The starting design is an 87-residue minibinder directed at a Streptomyces ATP/GTP-binding protein, of which the sequence here may be one domain.

Target: MVWLAEPPEQETIDPAVLARRVVDSMTLLGPDIASPRATGRYTVGVPVWMWVNQSAMTYGPNTASASAGGVTVTAIAKVSKIVWQMGDGSTVTCAGPGTPYKGSSAMVQSPTCGHRYSATSADAPGGRYSVTATSTWTVAWQGGGQSEQLEEIRQSDMQVAVGELQVVR

Starting design: EYFELTFEAKSEDSIEEAKKKFKDYLQKLEDLKNSDEFDPDYLYLYYYQKDVHEYFFKEFIKEKKKLGNKFKKKDNPKFILPKKKKQ

In silico complex, binder last:
Amino acid sequence: MVWLAEPPEQETIDPAVLARRVVDSMTLLGPDIASPRATGRYTVGVPVWMWVNQSAMTYGPNTASASAGGVTVTAIAKVSKIVWQMGDGSTVTCAGPGTPYKGSSAMVQSPTCGHRYSATSADAPGGRYSVTATSTWTVAWQGGGQSEQLEEIRQSDMQVAVGELQVVR
Amino acid sequence: EYFELTFEAKSEDSIEEAKKKFKDYLQKLEDLKNSDEFDPDYLYLYYYQKDVHEYFFKEFIKEKKKLGNKFKKKDNPKFILPKKKKQ
């Protein structure tokens, strides 16, 4: 026999190739927006508290691993920031998931992730601002003597109605 | 289907009449929160809207004291919250 099977090529998978497969197998979703909500009514000049639910698939941590050719790769994914486009031309960058509103003072800005509209949404398409929340997933993997960090981008969209609640002089 | 309530105060109400109306309005909001149709998933919107109404009522009283007979209120505040859906 002059030629043998090529077992080294099957047994010597590049850890980075395996890592891409692991990362691609992960379910990484856009933010699960808890606030604002489409059914909510929001008011010019009153702070909106933005925040998201924190599940493994929408915020992390989310983990996956795989083994092939004697190499094991483990990946951990977590949202590192959420960029909010508020529909009024404003962009708000939040390092964390936001703070749930629990009452006490509606005129207090969120300590972590908030926005105040200066105009009603009446002139926006459909009478609502289009809000886009964009998560940056940071995925760190290690295995086969290698480690690396990747970014994956996911989005969620919703619409908000913003009106006035006035006391007229 | 929605809960829809309006705070009904008039420019000509005295400060004490307005306060009584607002106290009665807050009781209606409390009754709403305790009703069988209240959806707990919207509890944060309940508090958010209630707190907004409390803020604007404080401003209503401040402006009424400042302007007296010249005070004119334009719009009544509304409270809107989705009801629990039946399966």
């Amino acid at each position: 026999m002059v030629w043998l099977a090529e077992p080294p090529e099957q047994e010597t998978i590049d850890p980075a190739v395996l890592a891409r497969r692991v990362v691609d197998s992960m379910t990484l979703l856009g933010p699960d927006i808890a606030s604002p909500r489409a059914t909510g009514r929001y008011t010019v000049g009153v702070p909106v508290w933005m925040w998201v639910n924190q599940s493994a698939m929408t915020y992390g941590p989310n983990t996956a691993s795989a083994s092939a050719g004697g190499v094991t790769v483990t990946a951990i994914a977590k949202v590192s920031k959420i960029v909010w486009q508020m529909g009024d031309g404003s962009t708000v960058t939040c390092a964390g998931p936001g703070t749930p509103y629990k009452g006490s003072s509606a005129m207090v800005q969120s300590p972590t992730c908030g926005h105040r509209y200066s105009a009603t949404s009446a002139d926006a398409p459909g009478g609502r601002y289009s809000v886009t929340a964009t998560s940056t997933w940071t995925v760190a993997w290690q295995g086969g003597g290698q480690s690396e960090q990747l970014e994956e981008i996911r989005q969620s969209d919703m619409q908000v109605a913003v009106g006035e609640l006035q006391v007229v002089r | 289907e929605y809960f829809e309530l309006t705070f009904e105060a008039k420019s000509e109400d005295s400060i004490e009449e307005a306060k009584k109306k607002f106290k009665d309005y807050l009781q209606k909001l409390e009754d709403l929160k305790n009703s069988d149709e209240f959806d707990p998933d919207y509890l944060y919107l309940y508090y958010y809207q209630k707190d907004v109404h409390e803020y604007f009522f404080k401003e209503f009283i401040k402006e009424k004291k400042k302007l007296g007979n010249k005070f004119k209120k334009k719009d009544n505040p509304k409270f809107i919250l989705p009801k629990k859906k039946k399966q």

The binder lays its second helix across several target loops. At one end, binder Tyr44 meets target Arg37 and Trp51, and binder Leu45 rests on target Gly40 and Tyr42. In the middle, binder Tyr48 and Asp51 reach target Tyr101. Farther along, binder Phe56 and Glu63 and the following loop cover target Leu165 and Val167. All structures here are computed models, and every binding effect is predicted from them rather than measured. Each mutant is compared with the parent sequence, meaning the best design so far.

Q: Compare the p.Tyr48Leu mutant with the parent sequence: which is predicted to bind more tightly?

A: The parent sequence. Binder Tyr48 lies against target Tyr42, Val46 and Tyr101 and hydrogen-bonds to the backbone of target Pro47. With leucine, the binder cannot be placed reliably, which suggests that the ring, its hydroxyl or both are needed.

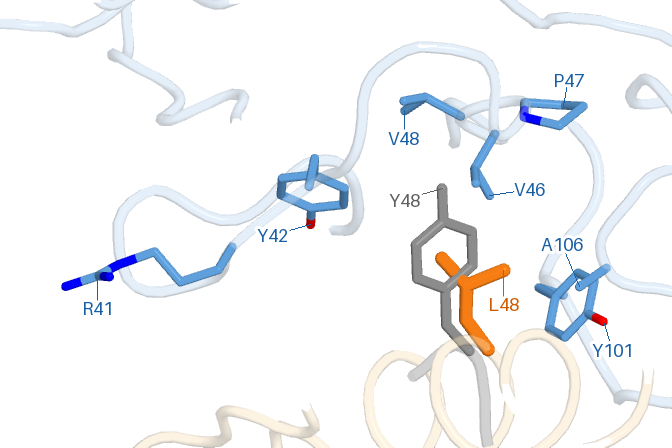
p.Tyr48Leu near target Tyr42, Pro47 and Tyr101, with the old side chain gray, the new one orange and target residues blue. The close-ups each come from a single predicted structure, whose polar contacts are dashed; the description keeps to bonds found in a majority of the models.

Q: If we swap in p.Asp51Leu and p.Phe56Leu, does the binder hold on any differently?

A: Not really; predicted binding is about the same, so the parent sequence stays. Binder position 51 trades hydrogen bonds to target Tyr101 and Ser104 for packing against Ala106 and Met107. Binder position 56 keeps target Leu165 and exchanges Val46 for Val167. Gains and losses may offset each other.

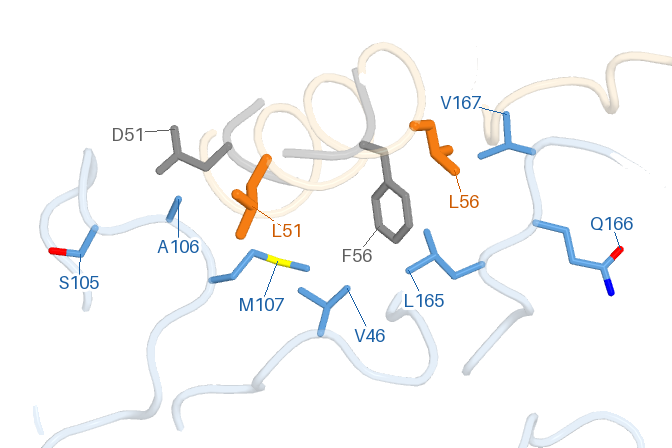
p.Asp51Leu and p.Phe56Leu with target Val46, Ala106, Met107, Leu165 and Val167.

Q: Is p.Phe60Tyr predicted to be affinity-enhancing, affinity-reducing or affinity-neutral?

A: Affinity-enhancing in the model, and the replacement is carried forward. It adds a hydroxyl on the binder's second helix, but either ring only grazes target Val167, so the contacts do not explain the gain.

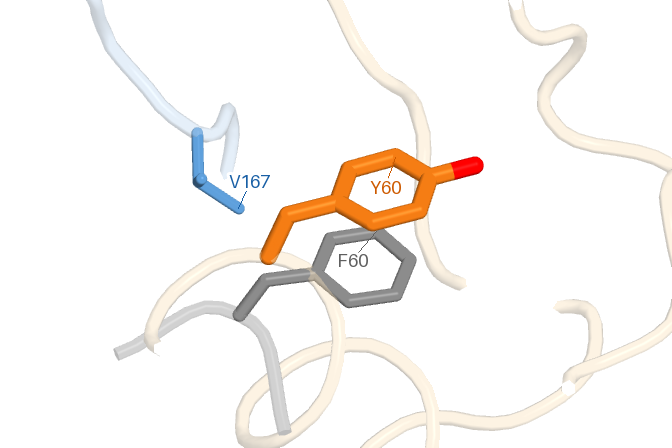
p.Phe60Tyr beside target Val167.

Q: Would p.Leu45Gly be considered an affinity-maturing change?

A: No, it erodes predicted affinity severely. Binder Leu45 sits against target Gly40, and the mutant has no dependable bound arrangement. Glycine removes the side chain and tends to destabilise helices, and either effect could contribute.

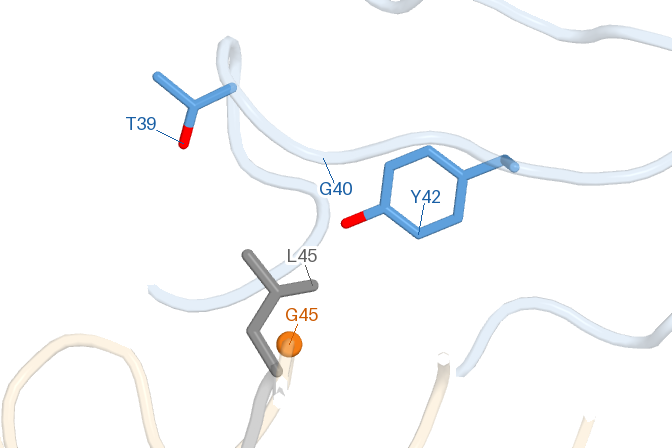
p.Leu45Gly with target Thr39, Gly40 and Tyr42.

Q: Which should bind more tightly, the parent sequence or a mutant with p.Tyr2Lys and p.Leu45Ser?

A: The parent sequence, by a wide predicted margin. Tyr2, on the binder's first strand, touches target Thr39, next to where binder Leu45 meets target Gly40. The mutant's placement is uncertain. More polar side chains probably suit this patch poorly, though the two effects cannot be separated.

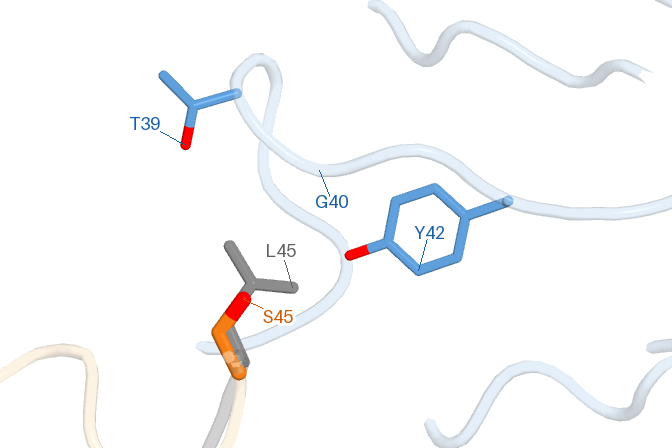
p.Leu45Ser, overlaid on the parent sequence's pose, with target Thr39, Gly40 and Tyr42.

Q: With p.Leu45Met and p.Tyr60Gly swapped in, does the binder's hold change?

A: Yes, it is predicted to loosen. Binder Met45 still reaches target Gly40 and adds Tyr42, while binder Gly60 loses the light touch on target Val167. Since methionine preserves the packing, glycine in the helix is a plausible cause, but this pair does not isolate it.

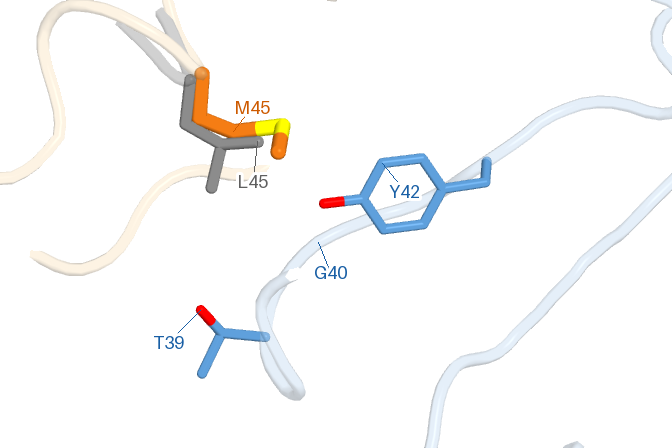
p.Leu45Met with target Thr39, Gly40 and Tyr42.

Q: How would you categorise p.Tyr48Met: enhancing, reducing or neutral?

A: Affinity-reducing, by prediction. Binder Tyr48 contacts target Tyr42 and Tyr101 and bonds to the Pro47 backbone, whereas the mutant finds no convincing fit. Like leucine, methionine is hydrophobic but has no ring or hydroxyl, so hydrophobicity alone seems insufficient.

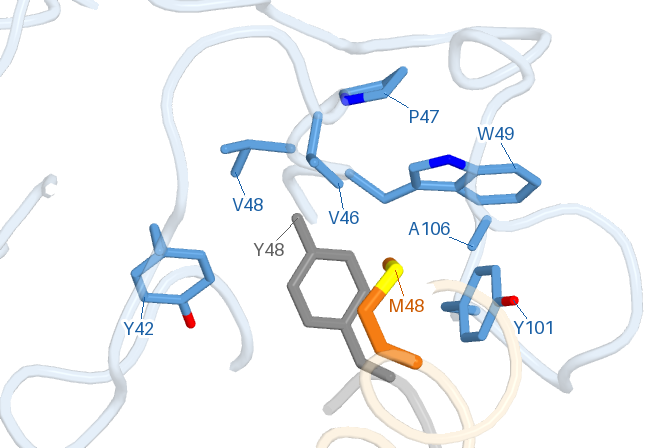
p.Tyr48Met among target Tyr42, Val46, Pro47 and Tyr101.

Q: Would p.Phe56Leu on its own mature affinity?

A: No, predicted affinity falls. Binder Phe56 spans target Thr43, Val46 and Leu165, and with leucine the complex is not modelled reliably. The smaller side chain may cover this surface less well. Yet it is tolerated alongside p.Asp51Leu in the starting design, so its cost appears to depend on context.

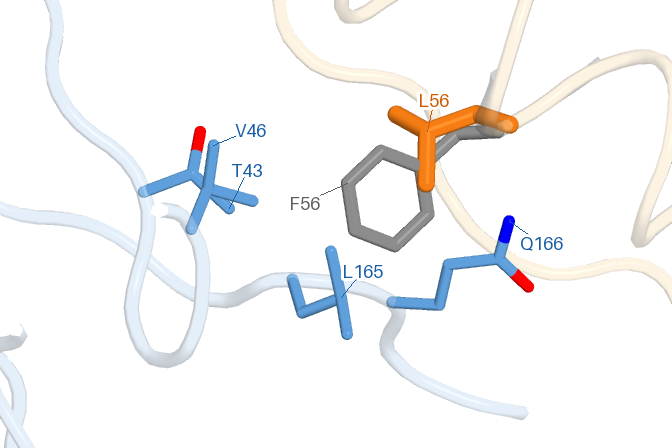
p.Phe56Leu with target Thr43, Val46 and Leu165.

Q: Compare the p.Tyr44Asp mutant with the parent sequence: which binds more tightly in the model?

A: The mutant, by a large predicted margin, and it becomes the parent sequence. Binder Tyr44 lies against target Ser35, Arg37 and Trp51, hydrogen-bonding to Arg37 and the Ala34 backbone. Aspartate keeps the Trp51 contact and forms a salt bridge with Arg37. That arginine also gains a hydrogen bond to the backbone of binder Asp41 and a contact with binder Leu45. A short, negative side chain probably both complements its charge and lets it settle against the binder.

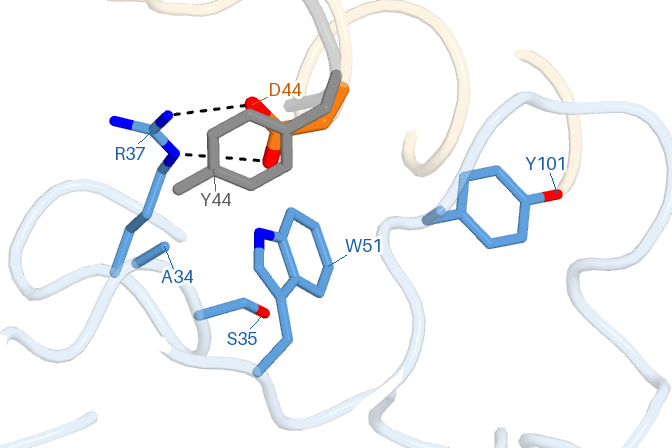
p.Tyr44Asp with target Ala34, Ser35, Arg37 and Trp51.

Q: If we swap in p.Asp41Gln, does the binder grip any differently?

A: Yes, its predicted grip weakens. This binder loop position bonds to target Arg37 through its backbone in both versions, but distant contacts with target Val167 disappear. Losing negative charge near the arginine may matter, although the local contacts show no cause.

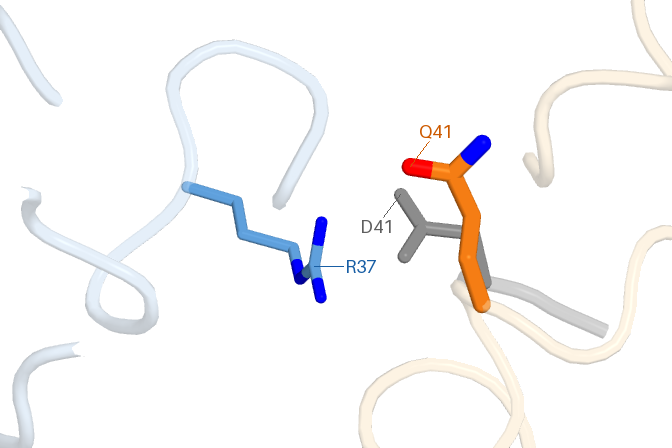
p.Asp41Gln beside target Arg37.

Q: Is p.Tyr60Phe affinity-enhancing, affinity-reducing or affinity-neutral?

A: It is predicted to be neutral, and tyrosine stays. Binder Tyr60 now rests on target Val167, while phenylalanine makes no consistent contact. The hydroxyl's earlier advantage is not evident in this background.

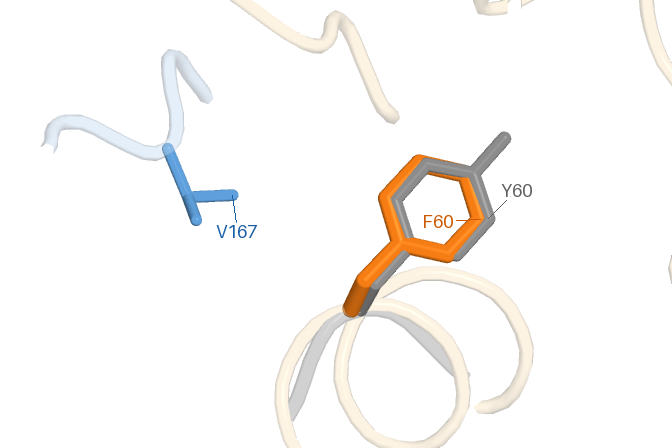
p.Tyr60Phe beside target Val167.

Q: Would p.Asp44Phe count as affinity-maturing?

A: No, it erodes predicted affinity. Phenylalanine touches target Ser35, Arg37 and Trp51, but the salt bridge goes, as do the arginine's contacts with binder Asp41 and Leu45. Both aromatic residues tried here trail aspartate, which supports charge pairing as the explanation.

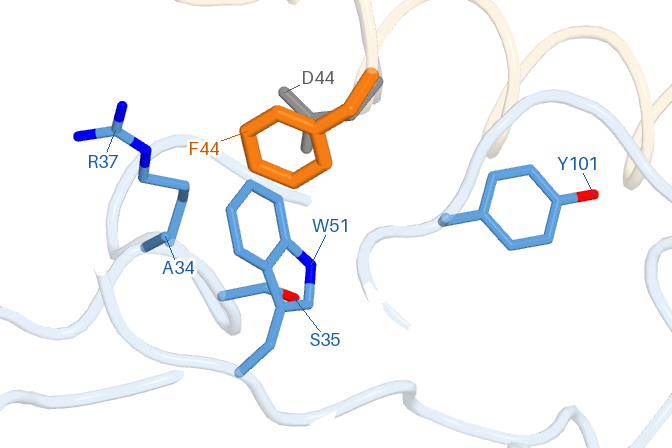
p.Asp44Phe with target Ser35, Arg37 and Trp51.

Q: Between the p.Glu59Ile mutant and the parent sequence, which binds more tightly?

A: Neither; the predictions look equivalent, and glutamate stays. On the binder's second helix, Glu59 only brushes target Val167, while isoleucine makes a fuller hydrophobic contact. An added contact need not bring a net gain.

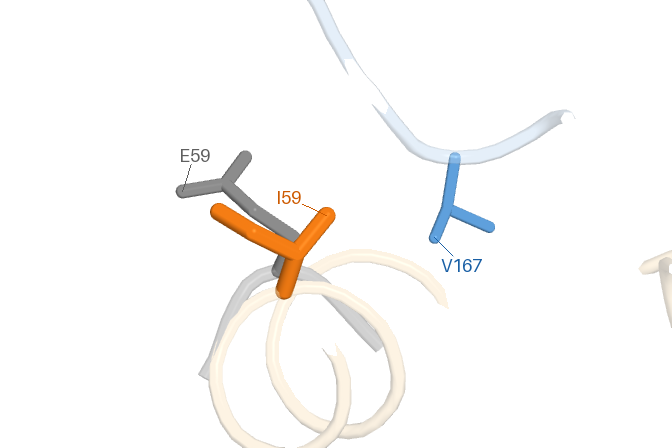
p.Glu59Ile beside target Val167.

Q: Does swapping in p.Pro77Leu alter the binder's hold?

A: Not really; the modelled hold is as before, and proline stays. Either residue in this binder loop lies against target Leu165, suggesting that both supply adequate nonpolar surface.

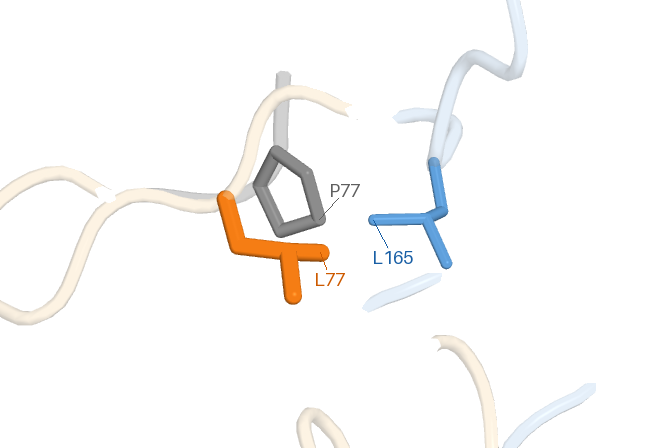
p.Pro77Leu beside target Leu165.

Q: How would you categorise p.Tyr47Leu together with p.Lys74Ser?

A: Affinity-enhancing, by prediction, and both join the parent sequence. Binder Leu47 keeps the tyrosine's contacts with target Tyr101 and Gly103 and adds Lys102. In the binder loop, Lys74 hydrogen-bonds to target Gln166, Val167 and Arg169, which serine merely skims. Leucine may fit its target loop better, or removing a positive charge near target Arg169 may help. Neither replacement can take the credit alone.

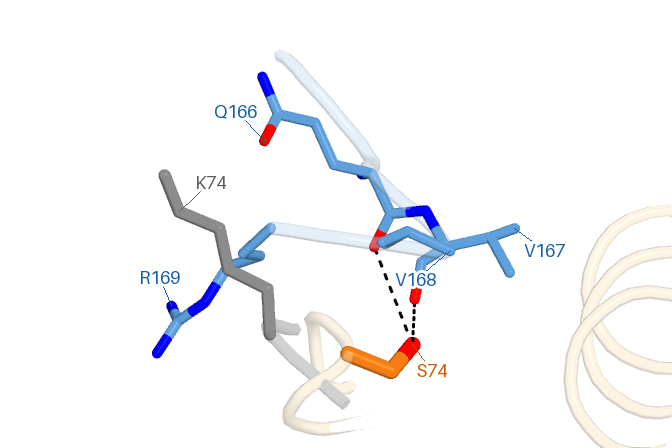
p.Lys74Ser with target Gln166, Val167, Val168 and Arg169.

Q: Would p.Ile15Val with p.Asp75Leu mature affinity?

A: No, predicted affinity stays flat, and neither is kept. Position 15, on the binder's first helix, has no lasting target contact either way. Binder Leu75 retains target Leu165 but loses the aspartate's hydrogen bonds to Gln166. New packing of binder Val52 and Phe56 against target Val46 may compensate.

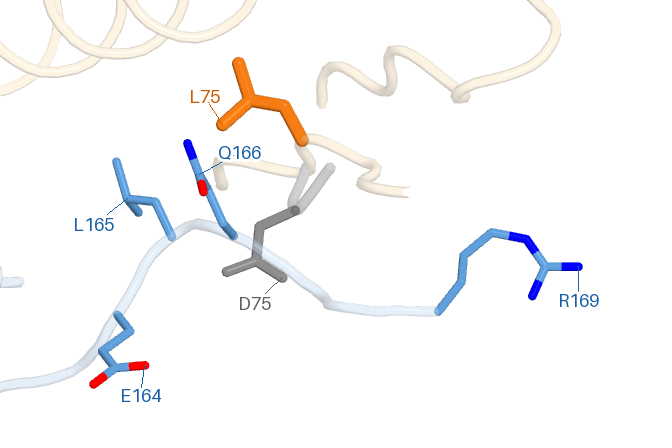
p.Asp75Leu with target Glu164, Leu165, Gln166 and Arg169.

Q: Compare the p.Asp51Arg mutant with the parent sequence: which binds more tightly?

A: Neither is predicted to lead, so aspartate stays. Binder Asp51 hydrogen-bonds to target Tyr101 and the Ser104 backbone. Arginine bonds instead to the backbone of target Gly103 and lies along Ser104 and Ala106. This loop seems to accept either charge.

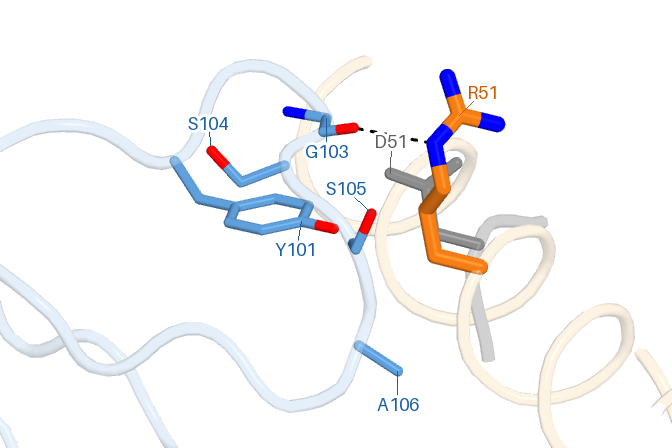
p.Asp51Arg with target Tyr101, Gly103, Ser104 and Ala106.

The best design in the series carries p.Tyr44Asp, p.Tyr47Leu, p.Phe60Tyr and p.Lys74Ser. It is predicted to bind far better than the starting design, and its interface is modelled with confidence.

Final design: EYFELTFEAKSEDSIEEAKKKFKDYLQKLEDLKNSDEFDPDYLDLYLYQKDVHEYFFKEYIKEKKKLGNKFKKSDNPKFILPKKKKQ

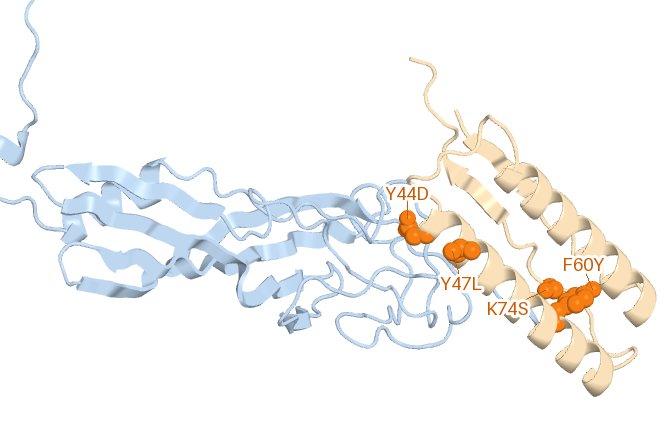
The whole final complex, with the target pale blue, the binder pale orange and side chains that differ from the start as orange spheres.

Against this target, the predictions favor a binder helix with aspartate at 44 to pair with target Arg37, leucine at 45 to cover target Gly40, and tyrosine at 48 to meet target Tyr42, Tyr101 and the Pro47 backbone. They also favor keeping binder Asp41 and Phe56, and taking Leu47 and Ser74 as a pair. Binder Tyr60 helps in one background and is interchangeable with phenylalanine in another, while positions 51, 59, 75 and 77 tolerate the replacements tried. In the binder, they disfavor an aromatic residue at 44, glycine at 45, leucine or methionine at 48, glutamine at 41 and leucine alone at 56, as well as the pairs Lys2 with Ser45 and Met45 with Gly60.